# Side-chain swaps in an antibody Fv directed at a SET domain-containing protein

The target was a SET domain-containing protein from Alphaproteobacteria.

Target sequence: MAPGWRLSPGVLDTRPMATSSGGTRVEVKTSPLHGRGLFASTDIPAGALLGVYPLLILSHEDTERLKPTRIYHYVFYVDEREEDGAVRAAVAFGEISMCNHSPAANADFYVDAAAETVTLTSRVALKAGDEILIDYEDFADEAI

Starting Fv, numbered sequentially along each chain: VH: QVQLQESGPGLVKPSQTLSLTCSFSGFSLTTSGVKVGWIRQPSGKGLEWLAYISSRDKKYYNPSLKSRLTISKDTSKNQVSLKITSVTAADTAVYFCARDDSGAIGYWGQGTLVTVSS VL: DIQMTQSTSSLSASVGDRVTITCRASQRITNALAWYQQKPGKAVKLLIYYADNLESGVPSRFSGSGSGTDYTLTISSLQQEDFATYFCQQALTYPFTFGQGTKLEIK

All structures and binding outcomes described here were predicted by computation rather than measured.

## 1. VL Y94I

With VL Y94I, the modelled interface deteriorated sharply relative to the starting design, which served as the first reference. The CDR-L3 tyrosine had rested against target P103, whereas the isoleucine candidate could not be placed reliably on the target. Aromatic rings stack well on proline, and a shorter, branched side chain probably could not supply that flat surface.

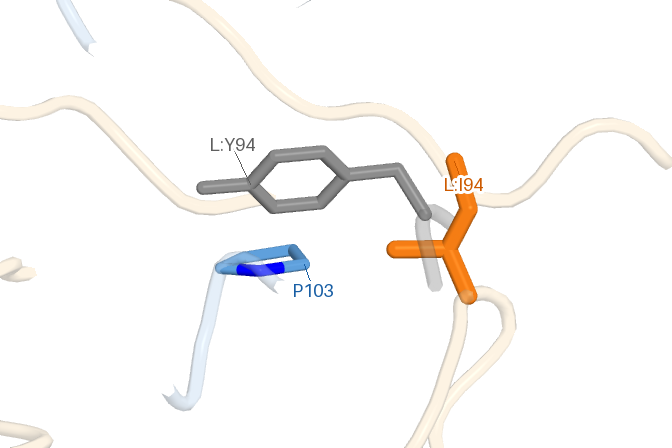
VL Y94I beside target P103, with the old side chain in gray, the new one in orange and the target in blue. The close-ups each come from a single predicted structure, whose polar contacts are dashed; the text counts only contacts that most of the models share.

## 2. VL T30N

The swap VL T30N improved the modelled interface, and this candidate became the reference. In CDR-L1, threonine had only grazed target L133. Asparagine lay against target E131 and hydrogen-bonded to its backbone, suggesting that the amide reached a partner that the shorter hydroxyl side chain had not engaged.

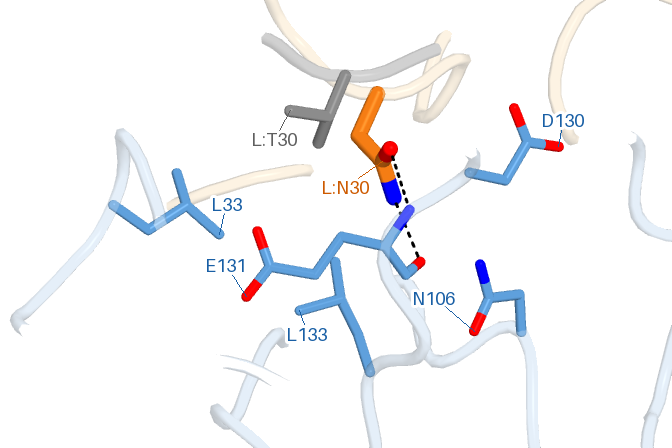
VL T30N among target L33, N106, D130, E131 and L133.

## 3. VL N30S/N31G/A91S

When VL N30S/N31G/A91S was introduced, the modelled interface deteriorated. VL S30 kept the hydrogen bond to the target E131 backbone and packed against target D130, but VL G31 made no lasting contact. In CDR-L3, position 91 lost its backbone hydrogen bond with target A104, and the salt bridge between VH K35 and target D135 also disappeared. These losses may explain the result, although no single swap could be blamed.

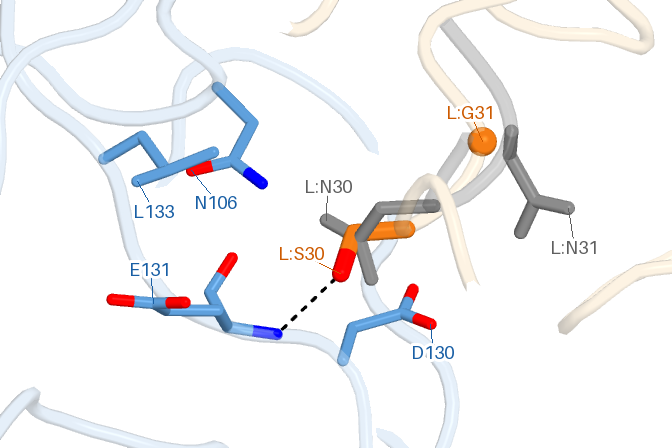
VL N30S/N31G near target N106, D130, E131 and L133.

## 4. VH S54N/S102D and VL A32F

Combining VH S54N/S102D with VL A32F made the modelled interface deteriorate severely. In the reference, VH S54 and VH S102 had hydrogen-bonded to target E137 and R123, respectively, and VL A32 had brushed target A104. Aspartate might have been expected to suit the arginine, but no dependable binding arrangement emerged, so the cause remained unresolved.

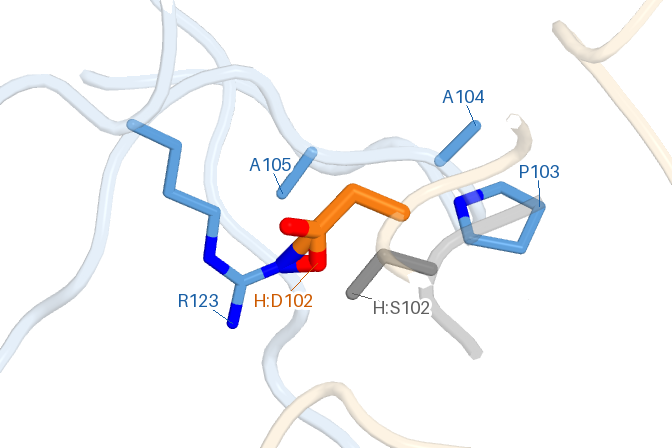
VH S102D with target P103, A104, A105 and R123.

## 5. VH S54R

VH S54R left the modelled interface about level with the reference and was not retained. The CDR-H2 arginine exchanged serine's hydrogen bond to target E137 for packing on that residue and salt bridges with target D135 and D138. Elsewhere, VH R56 gained a salt bridge with target E80, while VL Y50 lost its packing on target A104. The positive charge matched this acidic loop, but gains and losses may have cancelled.

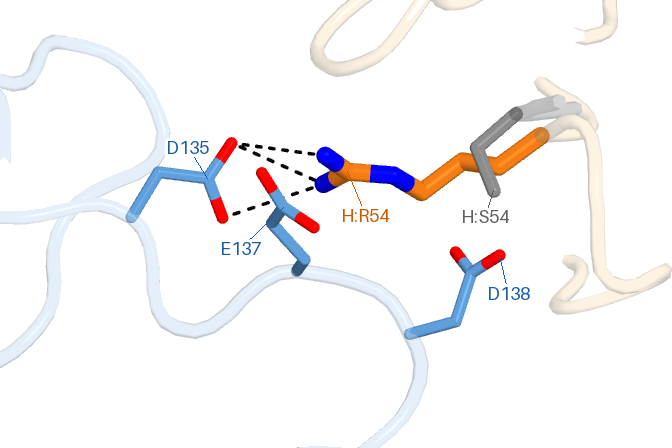
VH S54R alongside target D135, E137 and D138.

## 6. VH G33R

After VH G33R, the modelled interface was neither better nor worse, and the reference stood. The CDR-H1 glycine had made no persistent contact. Arginine formed a salt bridge with target D108 but also approached target R123, so repulsion between like charges plausibly offset the attraction.

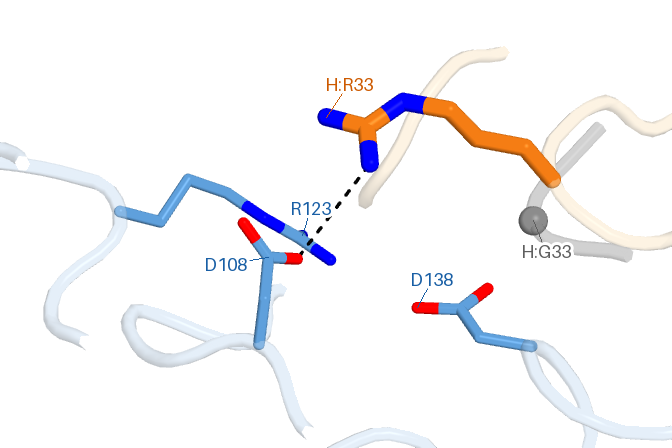
VH G33R with target D108, R123 and D138.

## 7. VL N30R

The single swap VL N30R caused a large deterioration of the modelled interface. Arginine lay against target L33 and gave up both the packing and the hydrogen bond at target E131. VL L92 lost its contacts with target L33 and S102, and VL Y50 its packing on target A104, although the VH G33 backbone gained a hydrogen bond to target E137. The long side chain may have crowded CDR-L3 away from its partners.

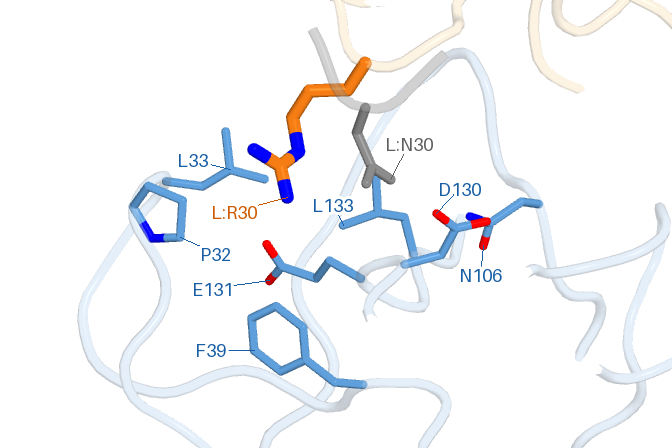
VL N30R amid target residues including L33, D130, E131 and L133.

## 8. VH S32T and VL Y50F/A91S

VH S32T together with VL Y50F/A91S improved the modelled interface, and all three swaps passed into the reference. In CDR-L2, phenylalanine kept tyrosine's packing on target A104, N106 and V124 and added A105. VL S91 preserved the backbone hydrogen bond with target A104, unlike in candidate 3, and VH position 32 made no steady contact before or after. Removing a hydroxyl may have let the ring settle on this largely nonpolar patch, but that swap was not tested alone.

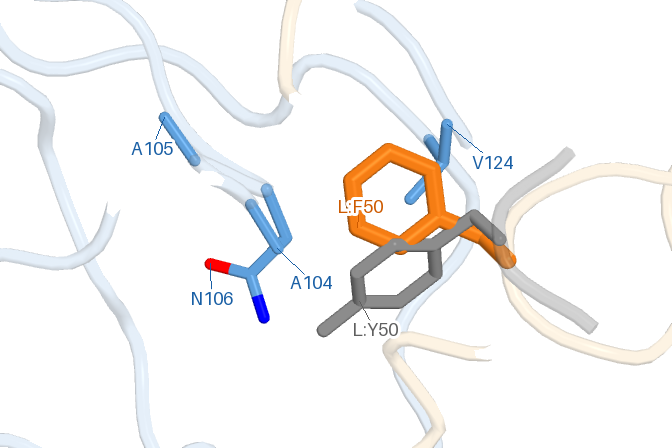
VL Y50F against target A104, A105, N106 and V124.

## 9. VH S54M/S102R and VL N53I

For the candidate carrying VH S54M/S102R and VL N53I, the modelled interface deteriorated. VL I53 packed on target V124, which asparagine had scarcely reached, but polar contacts suffered. VH M54 touched target E137 without serine's hydrogen bond, and VH R102 in CDR-H3 lost the hydrogen bond and packing at target R123. The Fv also shifted, and VH R56 lost its salt bridge with target D138. Repulsion between VH R102 and target R123 may have contributed.

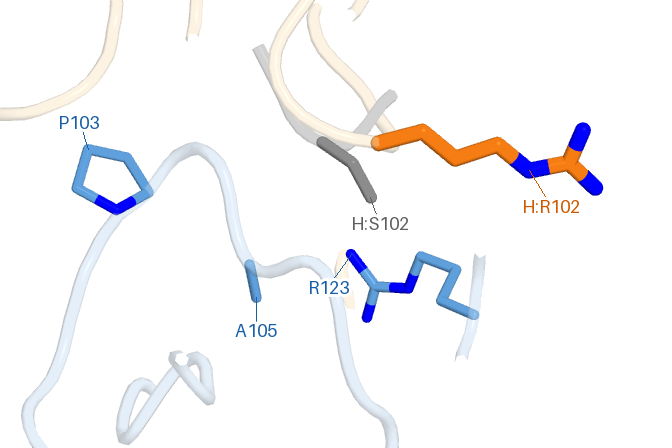
VH S102R near target P103, A105 and R123.

## 10. VH G103Y and VL F50Y/N53W

VH G103Y with VL F50Y/N53W brought a steep deterioration in the modelled interface. VH G103 had shared a backbone hydrogen bond with target P103, VL F50 had covered the neighbouring patch, and VL N53 had skimmed target V124. The candidate had no trustworthy placement. Because earlier references had accommodated VL Y50, crowding by the other two aromatic residues seemed the likelier cause.

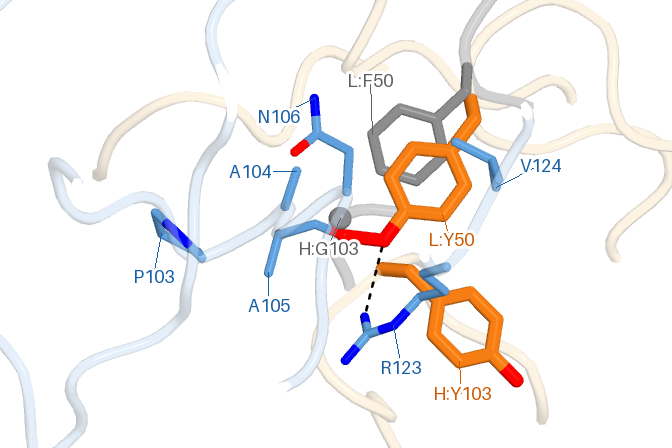
VL F50Y and VH G103Y with target P103 to N106, R123 and V124.

## 11. VH G33F and VL N30H/F50A

On introduction of VH G33F and VL N30H/F50A, the modelled interface deteriorated greatly. The swaps replaced the amide bonded to target E131, removed the ring covering target A104 and V124, and added bulk where glycine had lightly touched target E137. Any of these could have mattered, and the predicted complex was too uncertain to distinguish them.

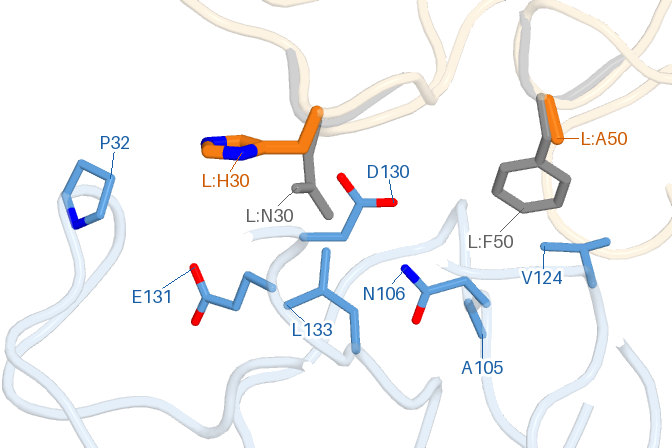
VL N30H/F50A laid onto the reference pose, near target residues including A105, N106, V124 and E131.

## 12. VH S102E and VL N30H/L92T

The combination of VH S102E and VL N30H/L92T made the modelled interface deteriorate drastically. Previously, VH S102 had bonded to target R123, VL N30 had bonded to target E131, and VL L92 had leaned on target L33. No convincing complex was obtained, so any pairing of the glutamate with target R123 went unseen. Disturbing several separate anchors at once may have been too costly.

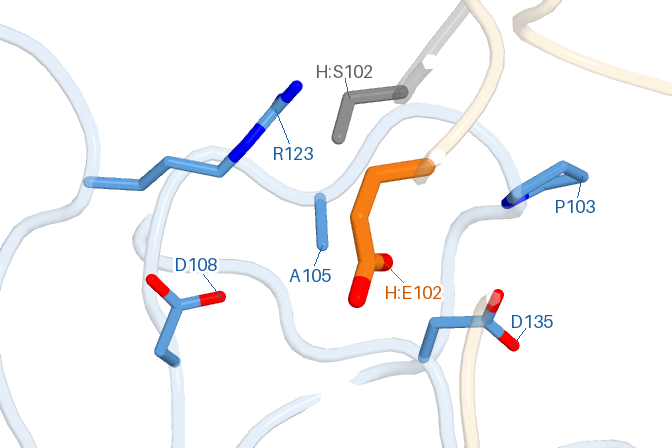
VH S102E among target P103, A105, D108, R123 and D135.

## 13. VH S102R and VL L92F/Y94E

With VH S102R and VL L92F/Y94E, the modelled interface deteriorated heavily. The original residues had contacted target R123, L33 and P103, respectively, whereas their replacements could not be located with confidence. The result was consistent with candidate 1, which also lost the VL Y94 ring, and candidate 9, which also carried VH R102, but it isolated neither effect.

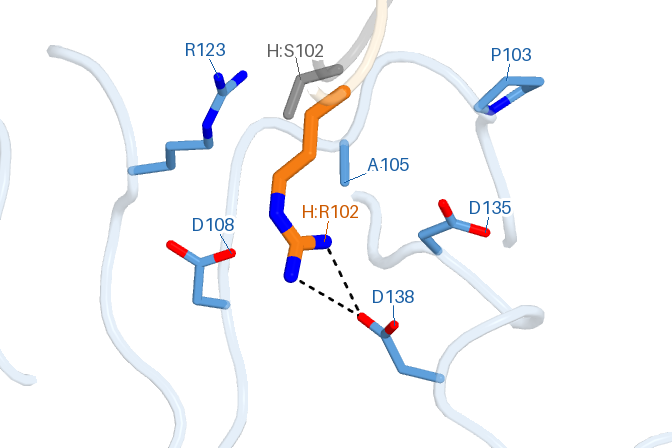
VH S102R with target residues including P103, D108, R123 and D135.

## 14. VH V34I/S54R/Y60K

VH V34I/S54R/Y60K improved the modelled interface and gave a new reference. Where serine had hydrogen-bonded to target E137, VH R54 formed salt bridges with target D135, E137 and D138. VH K60 packed and formed a salt bridge with target E137, which tyrosine had hardly touched. VH I34, like the valine before it, made no steady contact.

The Fv shifted, bringing VH T32 against target D138 and F139 and letting the VH G33 backbone bond to target D138, while VH R56 lost its salt bridge and packing there. Since VH S54R alone had been neutral in an earlier reference, the gain probably depended on the accompanying swaps or on those retained in between.

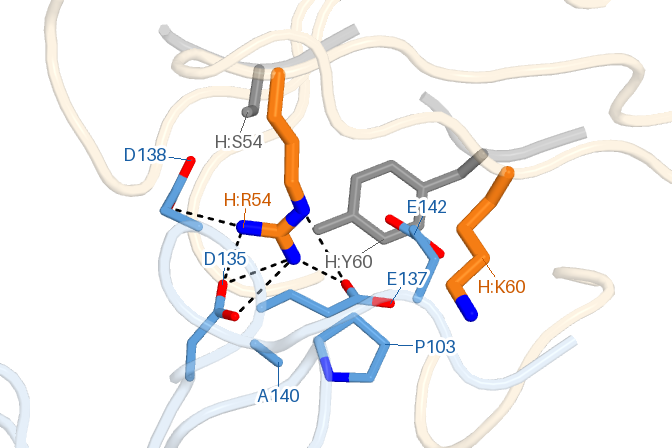
VH S54R/Y60K with target residues including D135, E137, D138 and E142.

## The resulting design and the target's preferences

Candidate 14 was the best overall, with a modelled interface that was confidently predicted and greatly improved over the start. It carried VH S32T/V34I/S54R/Y60K and VL T30N/Y50F/A91S.

Final sequence: VH: QVQLQESGPGLVKPSQTLSLTCSFSGFSLTTTGIKVGWIRQPSGKGLEWLAYIRSRDKKKYNPSLKSRLTISKDTSKNQVSLKITSVTAADTAVYFCARDDSGAIGYWGQGTLVTVSS VL: DIQMTQSTSSLSASVGDRVTITCRASQRINNALAWYQQKPGKAVKLLIYFADNLESGVPSRFSGSGSGTDYTLTISSLQQEDFATYFCQQSLTYPFTFGQGTKLEIK

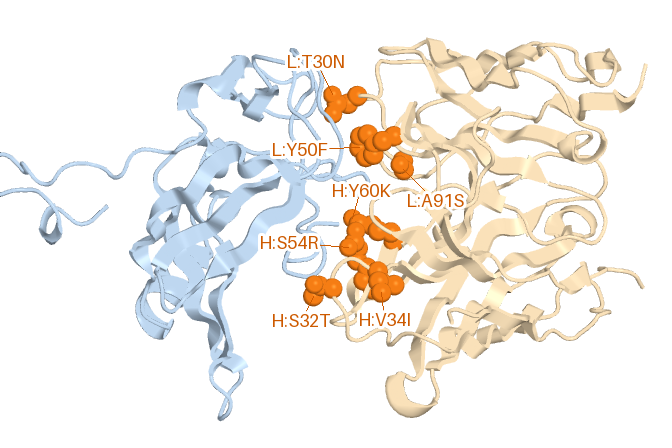
The final complex, with the target in pale blue, the binder in pale orange and side chains differing from the start as orange spheres.

The predictions favored basic side chains at VH 35, 54 and 60 facing the acidic loop of target D135, E137 and D138, with VH R56 paired to target E80 and VL D52 to target K127. Around target P103 to N106 they favored aromatic rings, namely VL Y94 and F96 on the proline and VL F50 on the adjoining patch, alongside backbone hydrogen bonds from the small VH G103 and VL S91. Asparagine was preferred at VL 30 for the target E131 backbone, and the best designs kept VH S102 at target R123 and VL L92 on target L33.

The clearest changes to avoid were isoleucine at VL 94 and arginine at VL 30, each tested alone. Charge at VH 102, bulk at VH 103 and loss of the VL 50 ring were disfavored only within combinations. New salt bridges did not by themselves ensure better predicted binding, and added charge fared best when clustered against the acidic loop with the aromatic contacts left intact.